# A minibinder against the Sigma D regulator

The target is the Sigma D regulator from Oceanospirillales.

Target sequence: MLEKCNSAKERWGGVHKMIDGWLNERQQLIVQFCNLTASRPLDPDAAPLAEQLQGFCQVMMDYCSAGHFEIYEQLVAEAREFDDGGVEYASAVVPKLDALTGKCVDFNDRYDGSCTLEQLGKLPADLSLLGEILEERFQLEDQLIERLHTIHRETVTD

Starting binder: SSRRMSDEEIEEALEEAIEYLRENGISPDVLKIAEELLEKLENGEFTPMDRTNAGMVLDSFFKYVQ

Here is the predicted structure of the unmutated complex.
């Protein structure tokens, strides 16, 4: 009995640590997004726009990949153990996250590398739209984490 | 985010977030961004993109701060 409770607490804690690491990547993504969309600094040591944009795209794609290939799978596996409707919830939400990832990939394909001056002229509008995409994504991810993981905190610590 | 905060609500939330970040000495990049957003808001220079950036900062980093 006691070993079973400690084992469940350890598994929940391991997933929680993984989520914390992923949300730290989200923080870095938001910082880089804000730096791309802020007024241009006059700092001569700032990296060129093309380099900043490539770095941003790399962080964004790493974040999305970690979600799809690591985090969502762990959340679903944990939710399956509790058998409380979380797997069904995830089946409704994950396809929406897939669609938003497709839009992030489209942005990456346009800006991860050489692009024409015409394409760069569209960057402000594309960043504005990307901001809306990222906000929706983060809200869905937070709902998924809450429903599949966070609500079980008290259950495993009791 | 479909939730729209008033400029006054954003100002209060940024002030609280900045105070928290300064007191705890964490996330200097986020602190700098929050300070710049607050300055723009106070100076009447707050753009629609600044509003999006503030929303991301507040919703993702400080949703429990108020």
């Amino acid at each position: 009995m006691l070993e079973k409770c400690n084992s469940a607490k350890e598994r929940w804690g391991g997933v929680h640590k993984m989520i914390d690491g992923w949300l730290n990547e989200r923080q870095q993504l938001i910082v880089q997004f804000c730096n791309l969309t802020a007024s241009r600094p006059l700092d001569p040591d700032a990296a060129p726009l093309a380099e900043q944009l490539q770095g941003f795209c790399q962080v964004m794609m790493d974040y999305c990949s970690a979600g799809h290939f690591e985090i969502y799978e762990q959340l679903v596996a944990e939710a399956r153990e509790f058998d409380d409707g979380g797997v069904e919830y995830a089946s409704a939400v994950v396809p929406k996250l897939d669609a938003l990832t497709g839009k992030c990939v489209d942005f990456n394909d346009r800006y991860d590398g050489s692009c024409t001056l015409e394409q760069l002229g569209k960057l402000p509008a594309d960043l504005s739209l990307l901001g809306e995409i990222l906000e929706e994504r983060f809200q869905l991810e937070d709902q998924l984490i809450e429903r599949l993981h966070t609500i079980h905190r008290e259950t495993v610590t009791d | 985010s479909s939730r729209r905060m008033s400029d006054e609500e954003i100002e209060e939330a940024l002030e609280e977030a900045i105070e928290y970040l300064r007191e705890n000495g964490i996330s200097p990049d986020v602190l700098k961004i929050a300070e710049e957003l607050l300055e723009k808001l106070e100076n009447g220079e707050f753009t629609p993109m600044d509003r999006t950036n503030a929303g991301m900062v507040l919703d993702s980093f400080f949703k429990y701060v108020q």

Every structure and every change in binding described here is computed, not measured.

## The binder's second helix and tail

Step 1 is Val30Ile, at a binder residue resting against target Gln27. The modelled complex is likely about as tight as before, so the starting design remains the current lead. Isoleucine also reaches target Val31, but binder Ser27 loses its hydrogen bond to Gln27, perhaps cancelling the gain.

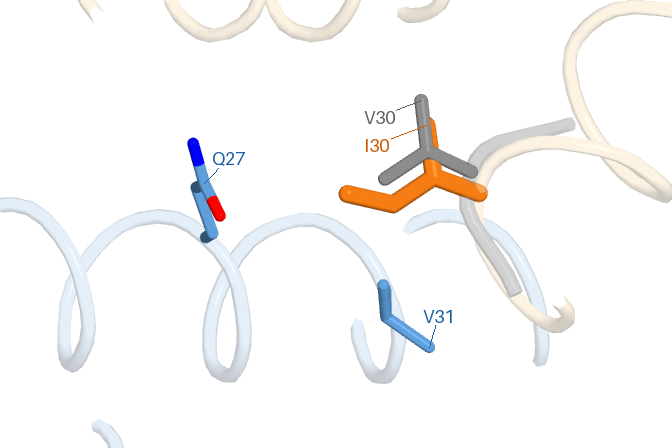
Val30Ile beside target Gln27 and Val31, with the old side chain gray, the new one orange and target residues blue. Here and below, any dashes link polar atoms that lie close in one sampled model; the text follows the consensus of the predictions, so the two can differ.

Step 2 is Ser1Asp/Lys63Tyr. Ser1 has no steady contact, while Lys63 forms a salt bridge with target Asp142. The variant is predicted to bind about as tightly as the current lead, which stays. Asp1 grazes target Gln139 and Tyr63 lies against target Leu23. Together with new second-helix contacts, this may offset the lost bridge.

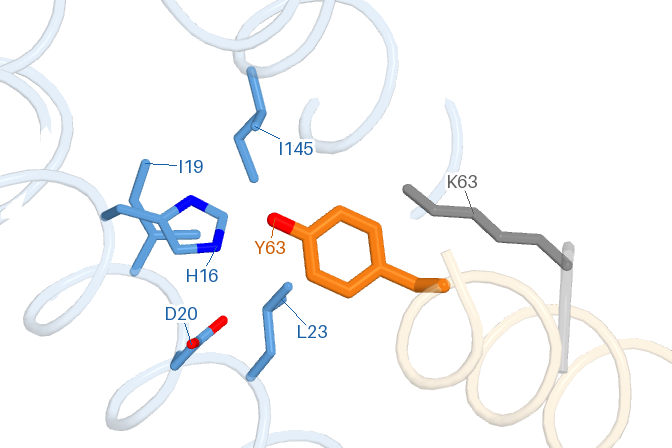
Lys63Tyr near target Asp20, Leu23 and Ile145, with the old binder laid onto the new pose.

Step 3, Phe61Tyr/Lys63Glu, alters the same lysine and a ring that brushes target Gln27. One would expect weaker binding, and the pair is dropped. Neither new residue holds a contact, and target Asp142 plausibly repels the glutamate.

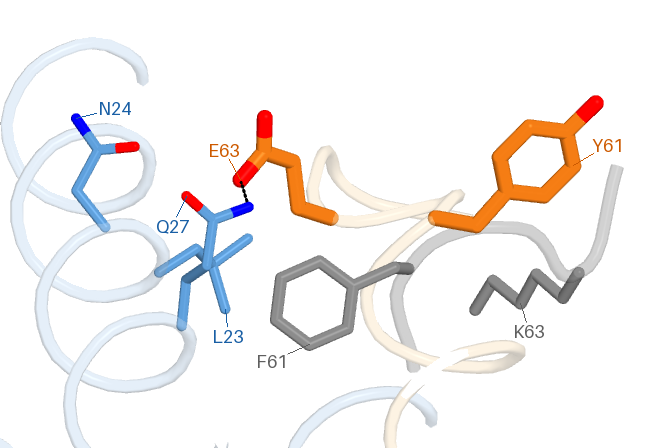
Phe61Tyr/Lys63Glu near target Leu23, Asn24 and Gln27, with the old binder laid onto the new pose.

Step 4 changes the bridging lysine alone, with Lys63Arg. According to the prediction, the binder holds the target better, and this becomes the current lead. Arginine keeps the bridge and lies against target Leu23 and Asp142. Its broader end apparently adds enough packing to outweigh the nearby positive charge of target Arg26.

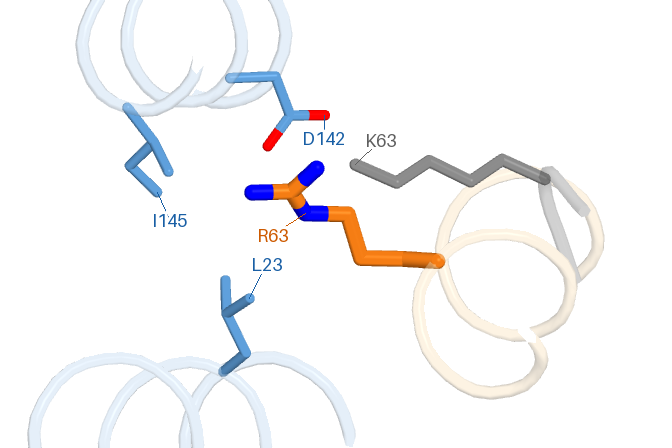
Lys63Arg near target Leu23, Asp142 and Ile145, with the old binder laid onto the new pose.

## Along the third helix

Step 5 is Thr47Phe/Val57Thr. Thr47 skims target Ser39, and Val57 skims target Ile30 and Cys34. The target is expected to find this a far looser partner, and it is discarded. The light contacts persist and do not explain the loss.

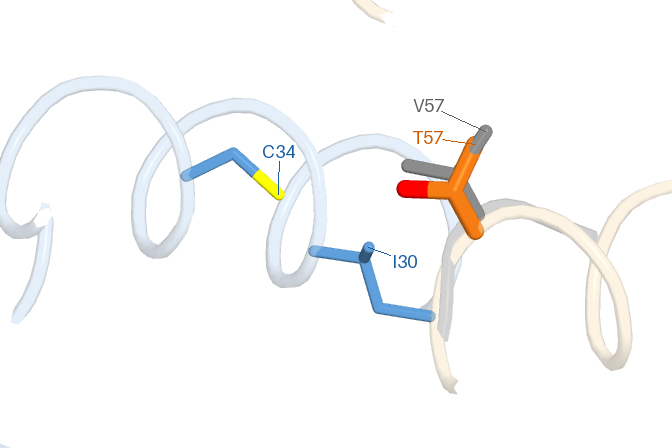
Val57Thr beside target Ile30 and Cys34.

Step 6 is Asn53Lys/Tyr64Lys. Asn53 touches target Cys34 and hydrogen-bonds to Thr37, while Tyr64 grazes target Leu23, Asn24 and Gln27. The modelled complex is likely tighter, and both changes join the current lead. The binder shifts, leaving Lys64 free and bringing Glu36 to target Ala38 and Ser39. Lys53 lies along target Phe33 and Cys34 and bonds to both side chain and backbone of Thr37. Its long stem and polar tip seem to suit this site, though neither change is tested alone.

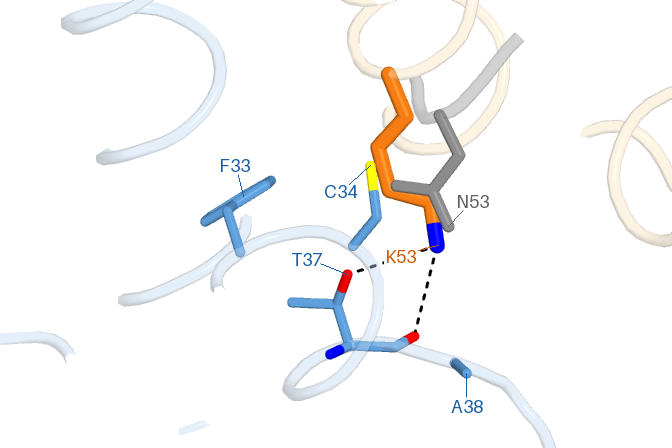
Asn53Lys among target Phe33, Cys34, Thr37 and Ala38.

Step 7, Thr52Ile/Lys53Ile, replaces that lysine and a threonine touching target Gly131 and Glu135. The variant is predicted to bind far less tightly and is set aside. In a shifted pose, Ile52 meets target Ser128 and Gly131. Ile53 keeps the packing but cannot hydrogen-bond to Thr37, a likely cost, and binder Glu36 loses its contacts.

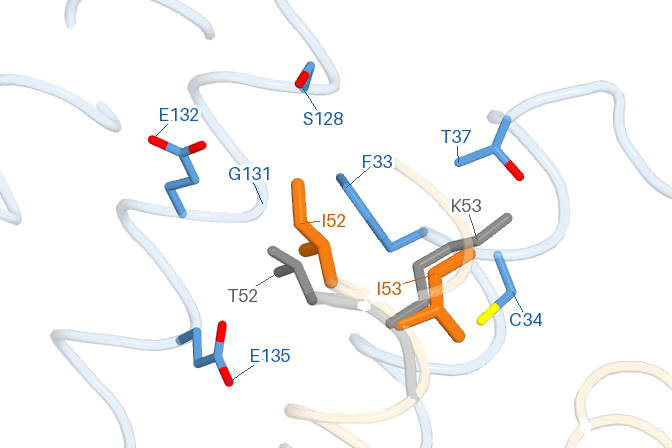
Thr52Ile/Lys53Ile with target Phe33, Thr37, Ser128, Gly131 and Glu135.

Step 8, Lys53Gln/Val65Asn, changes the lysine at target Thr37 and a valine without steady contacts. One would expect much weaker binding, so the current lead stands. Asn65 is also free. Gln53 keeps one bond to Thr37 but misses its backbone, which may matter, as the pose moves and binder Glu36 leaves target Ala38 and Ser39.

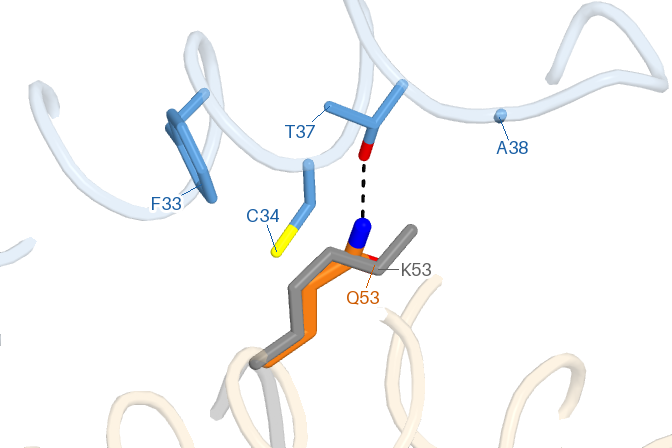
Lys53Gln among target Phe33, Cys34, Thr37 and Ala38.

Step 9 is Ser6Thr/Gly55Ser. Ser6 has no steady partner, and Gly55 only just meets target Glu135. The prediction is a better hold on the target, making this the current lead. Thr6 stays free, while Ser55 hydrogen-bonds to Glu135 and binder Glu16 gains a bond to the backbone of target Leu2. A hydroxyl facing a carboxylate is the more evident explanation, although it is not isolated.

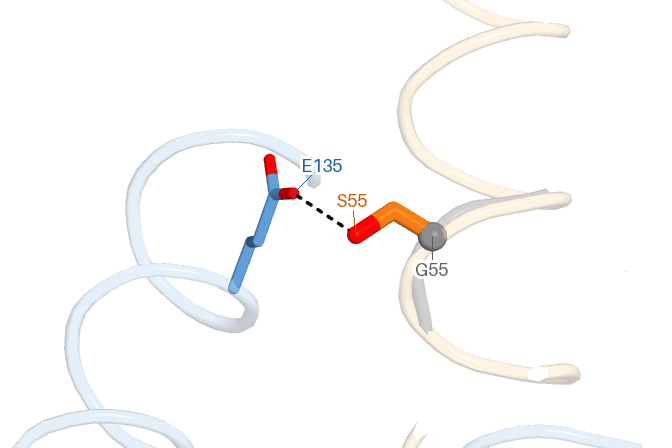
Gly55Ser beside target Glu135.

## The ends of the third helix and its neighbours

Step 10 is Pro48Lys/Asp59Arg. Pro48 has no steady contact, and Asp59 makes a backbone hydrogen bond with target Arg11. The target is predicted to find this a far looser partner, and it is rejected. Lys48 forms a salt bridge with target Glu132 and Arg59 with Asp142. However, the pose shifts and binder Glu16 and Tyr20 leave the target's N-terminal strand, probably a greater loss.

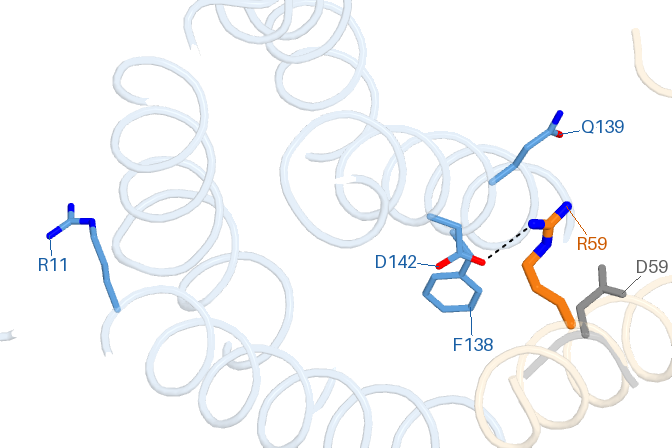
Asp59Arg with target Arg11, Phe138, Gln139 and Asp142.

Step 11, Ile33Tyr/Asp59Ser, changes the same aspartate and an isoleucine nestled against target Val31, Cys34 and Leu42. The complex is predicted to be far looser and is not kept. No reliable pose emerges, so crowding by the tyrosine ring is only a guess.

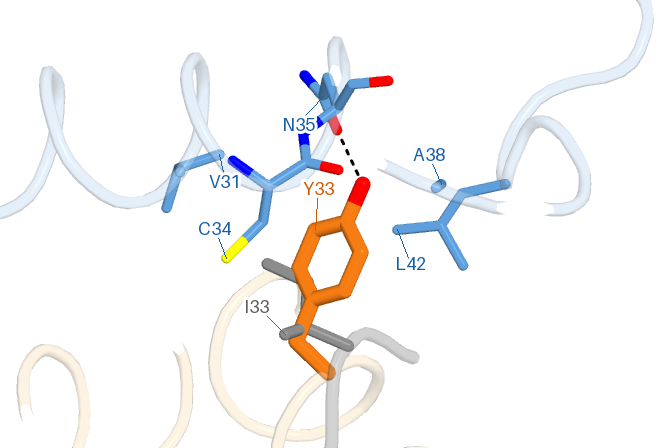
Ile33Tyr near target Val31, Cys34 and Leu42.

Step 12, Thr47Asp/Asp59Arg, alters a now contact-free threonine and the aspartate at target Arg11. This variant is expected to bind far less tightly, leaving the current lead in place. Asp47 finds no partner. Arg59 again pairs with target Asp142 as the strand contacts vanish, suggesting that it draws the binder into a poorer pose.

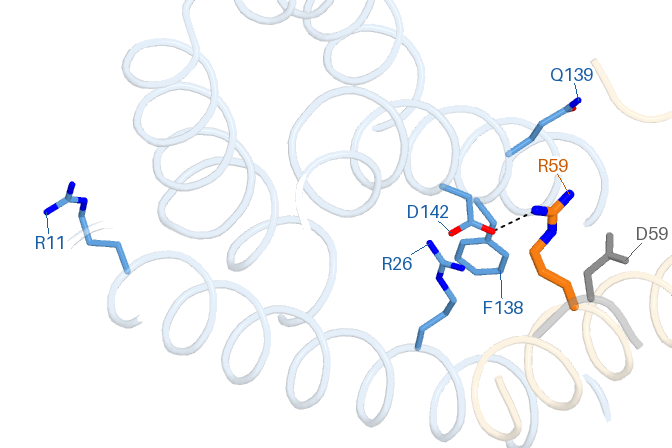
Asp59Arg with target Arg11, Arg26, Gln139 and Asp142.

Step 13 is Val57Lys/Lys64Gln. Val57 lightly touches target Ile30 and Cys34, and Lys64 now brushes target Met1 and Leu2. One would expect much weaker binding, and the pair is dropped. The binder cannot be placed with confidence. Both polar replacements of Val57 fare badly, hinting at a need for a nonpolar residue, though each has a companion change.

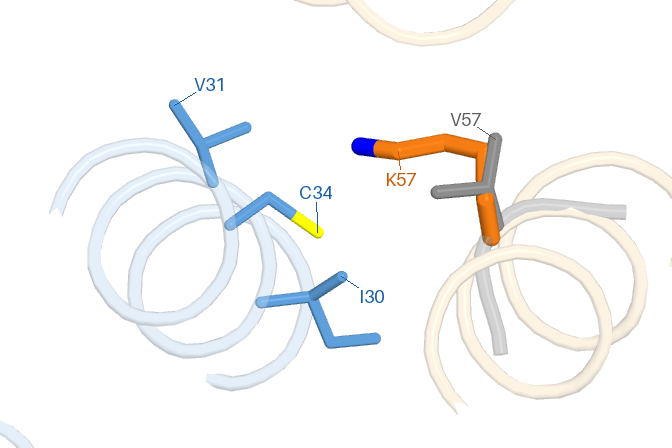
Val57Lys near target Ile30, Val31 and Cys34.

## The target's N-terminal strand and helical face

Step 14 is Leu21Ile/Phe62Arg. Leu21 rests on target Lys4, and Phe62 on Glu3 and Lys4. The predicted hold is worse, so neither is kept. The pose shifts, and both positions lose contact, as do binder Glu16 and Tyr20. The leucine and the ring probably help cradle the strand's long side chains.

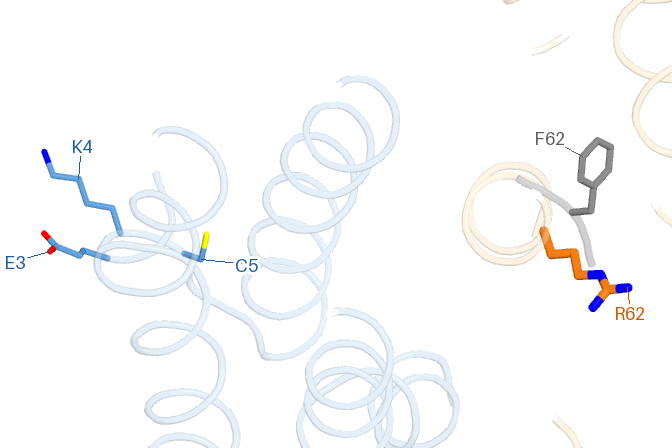
Phe62Arg beside target Glu3, Lys4 and Cys5.

Step 15 is Met56Phe/Arg63Glu. Met56 sits among target Ile30, Phe33, Leu134, Glu135 and Phe138. In the current lead, Arg63 pairs backbones with target Glu3, touches Cys5 and bonds to the backbone of Glu10. The target is expected to find this a looser partner, and it is discarded. Phe56 keeps all of methionine's neighbours, whereas Glu63 holds nothing. As in step 3, an acid among acidic target residues is the likelier cause.

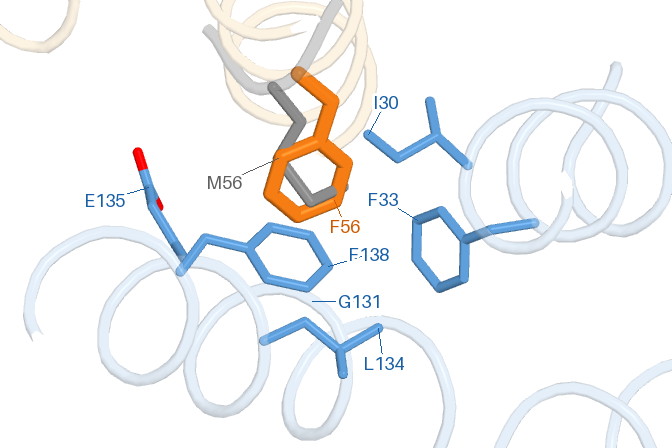
Met56Phe among target Ile30, Phe33, Leu134, Glu135 and Phe138.

Step 16, Lys53Tyr, replaces only the lysine spanning target Phe33, Cys34 and Thr37. The complex is computed to be far looser, and lysine stays. No dependable pose is found. Presumably a rigid ring cannot follow lysine's path to Thr37.

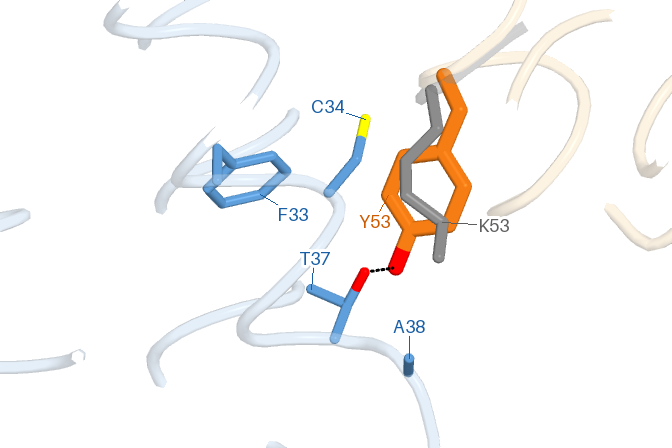
Lys53Tyr near target Phe33, Cys34, Thr37 and Ala38.

Step 17, Glu16Leu/Phe62Ile, changes the glutamate bonded to target Leu2 and the ring against target Glu3 and Lys4. The variant is predicted to bind less tightly and is set aside. Both new residues lose contact, and in the shifted pose binder Arg63 returns to target Asp142. Nonpolar character alone seems insufficient to hold the strand.

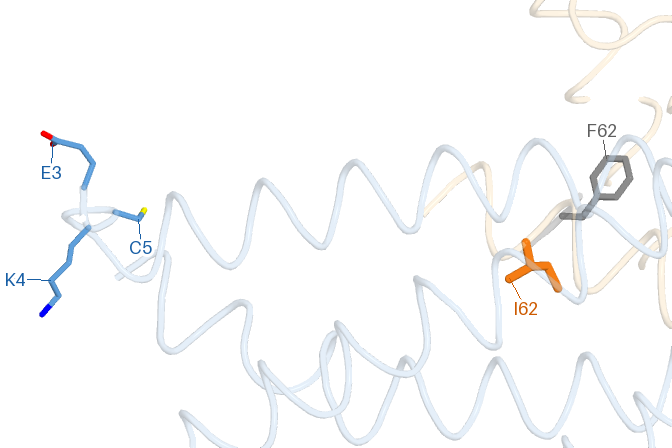
Phe62Ile beside target Glu3, Lys4 and Cys5.

## Around target Thr37 and the following loop

Step 18 is Glu36Phe/Glu39Lys. Glu36 touches target Ala38 and Leu42 and bonds to the Ser39 backbone, while Glu39 forms a salt bridge with target Arg40. One would expect far weaker binding, so the current lead stands. Phe36 keeps only Leu42, Lys39 has no partner, and the pose moves off the strand. Losing both polar links, with a positive charge introduced near Arg40, probably accounts for it.

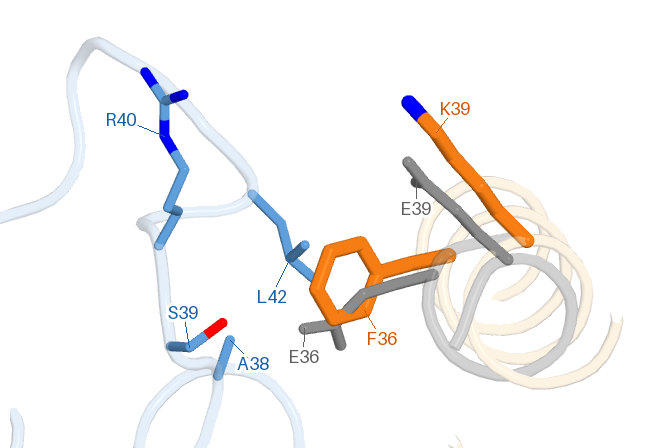
Glu36Phe/Glu39Lys with target Ala38, Ser39, Arg40 and Leu42.

Step 19, Lys53Asn/Ser55Gly, restores the starting residues at the positions bonded to target Thr37 and Glu135. According to the prediction, the binder holds the target worse, and the reversal is not kept. Asn53 loses target Phe33 and the Thr37 backbone, Gly55 loses Glu135, and strand contacts disappear as the pose shifts. This supports the joint value of Lys53 and Ser55.

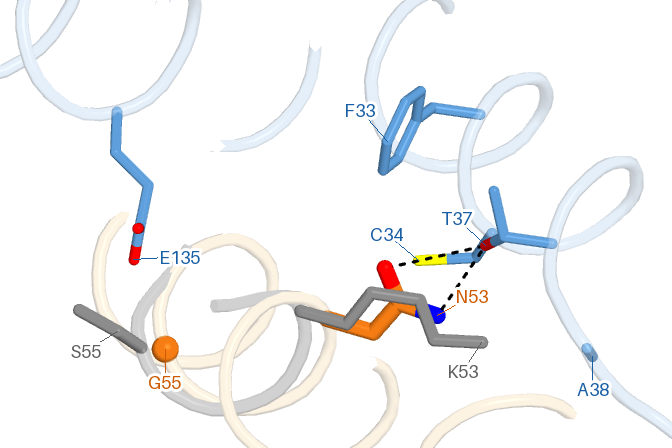
Lys53Asn/Ser55Gly with target Phe33, Cys34, Thr37 and Glu135.

## What the target wants

The best design comes from step 9 and carries Ser6Thr/Asn53Lys/Gly55Ser/Lys63Arg/Tyr64Lys. It is predicted to bind far better than the start, with a confidently modelled interface.

Final binder: SSRRMTDEEIEEALEEAIEYLRENGISPDVLKIAEELLEKLENGEFTPMDRTKASMVLDSFFRKVQ

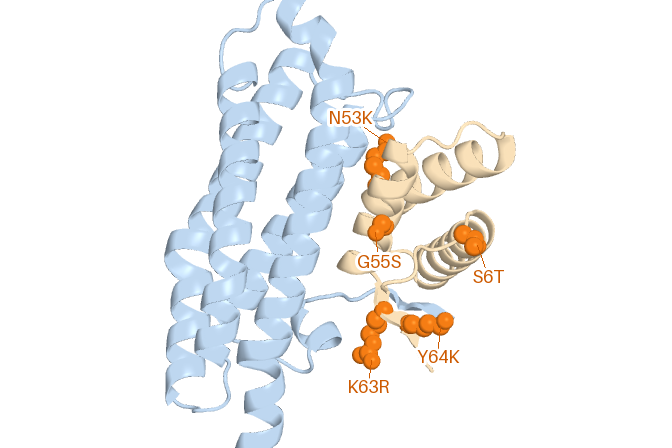
The final complex, with the target pale blue, the binder pale orange and side chains that differ from the start as orange spheres.

On the target's helices, the predictions favor nonpolar binder residues at 33, 56 and probably 57. They favor a long, flexible hydrogen-bond donor, lysine, at 53 for target Thr37, and a small hydroxyl at 55 for target Glu135. Glutamates at binder positions 36 and 39 suit the loop bearing target Ser39 and Arg40.

At the target's N-terminal strand, they favor backbone pairing through binder Phe61, Arg63 and Val65, supported by Glu16, Tyr20, Leu21 and Phe62.

They disfavor tyrosine at binder position 53 and, less certainly because the changes come in pairs, glutamate at 63, arginine at 59, tyrosine at 33 and polar residues at 57. New salt bridges do not appear to repay losing the strand.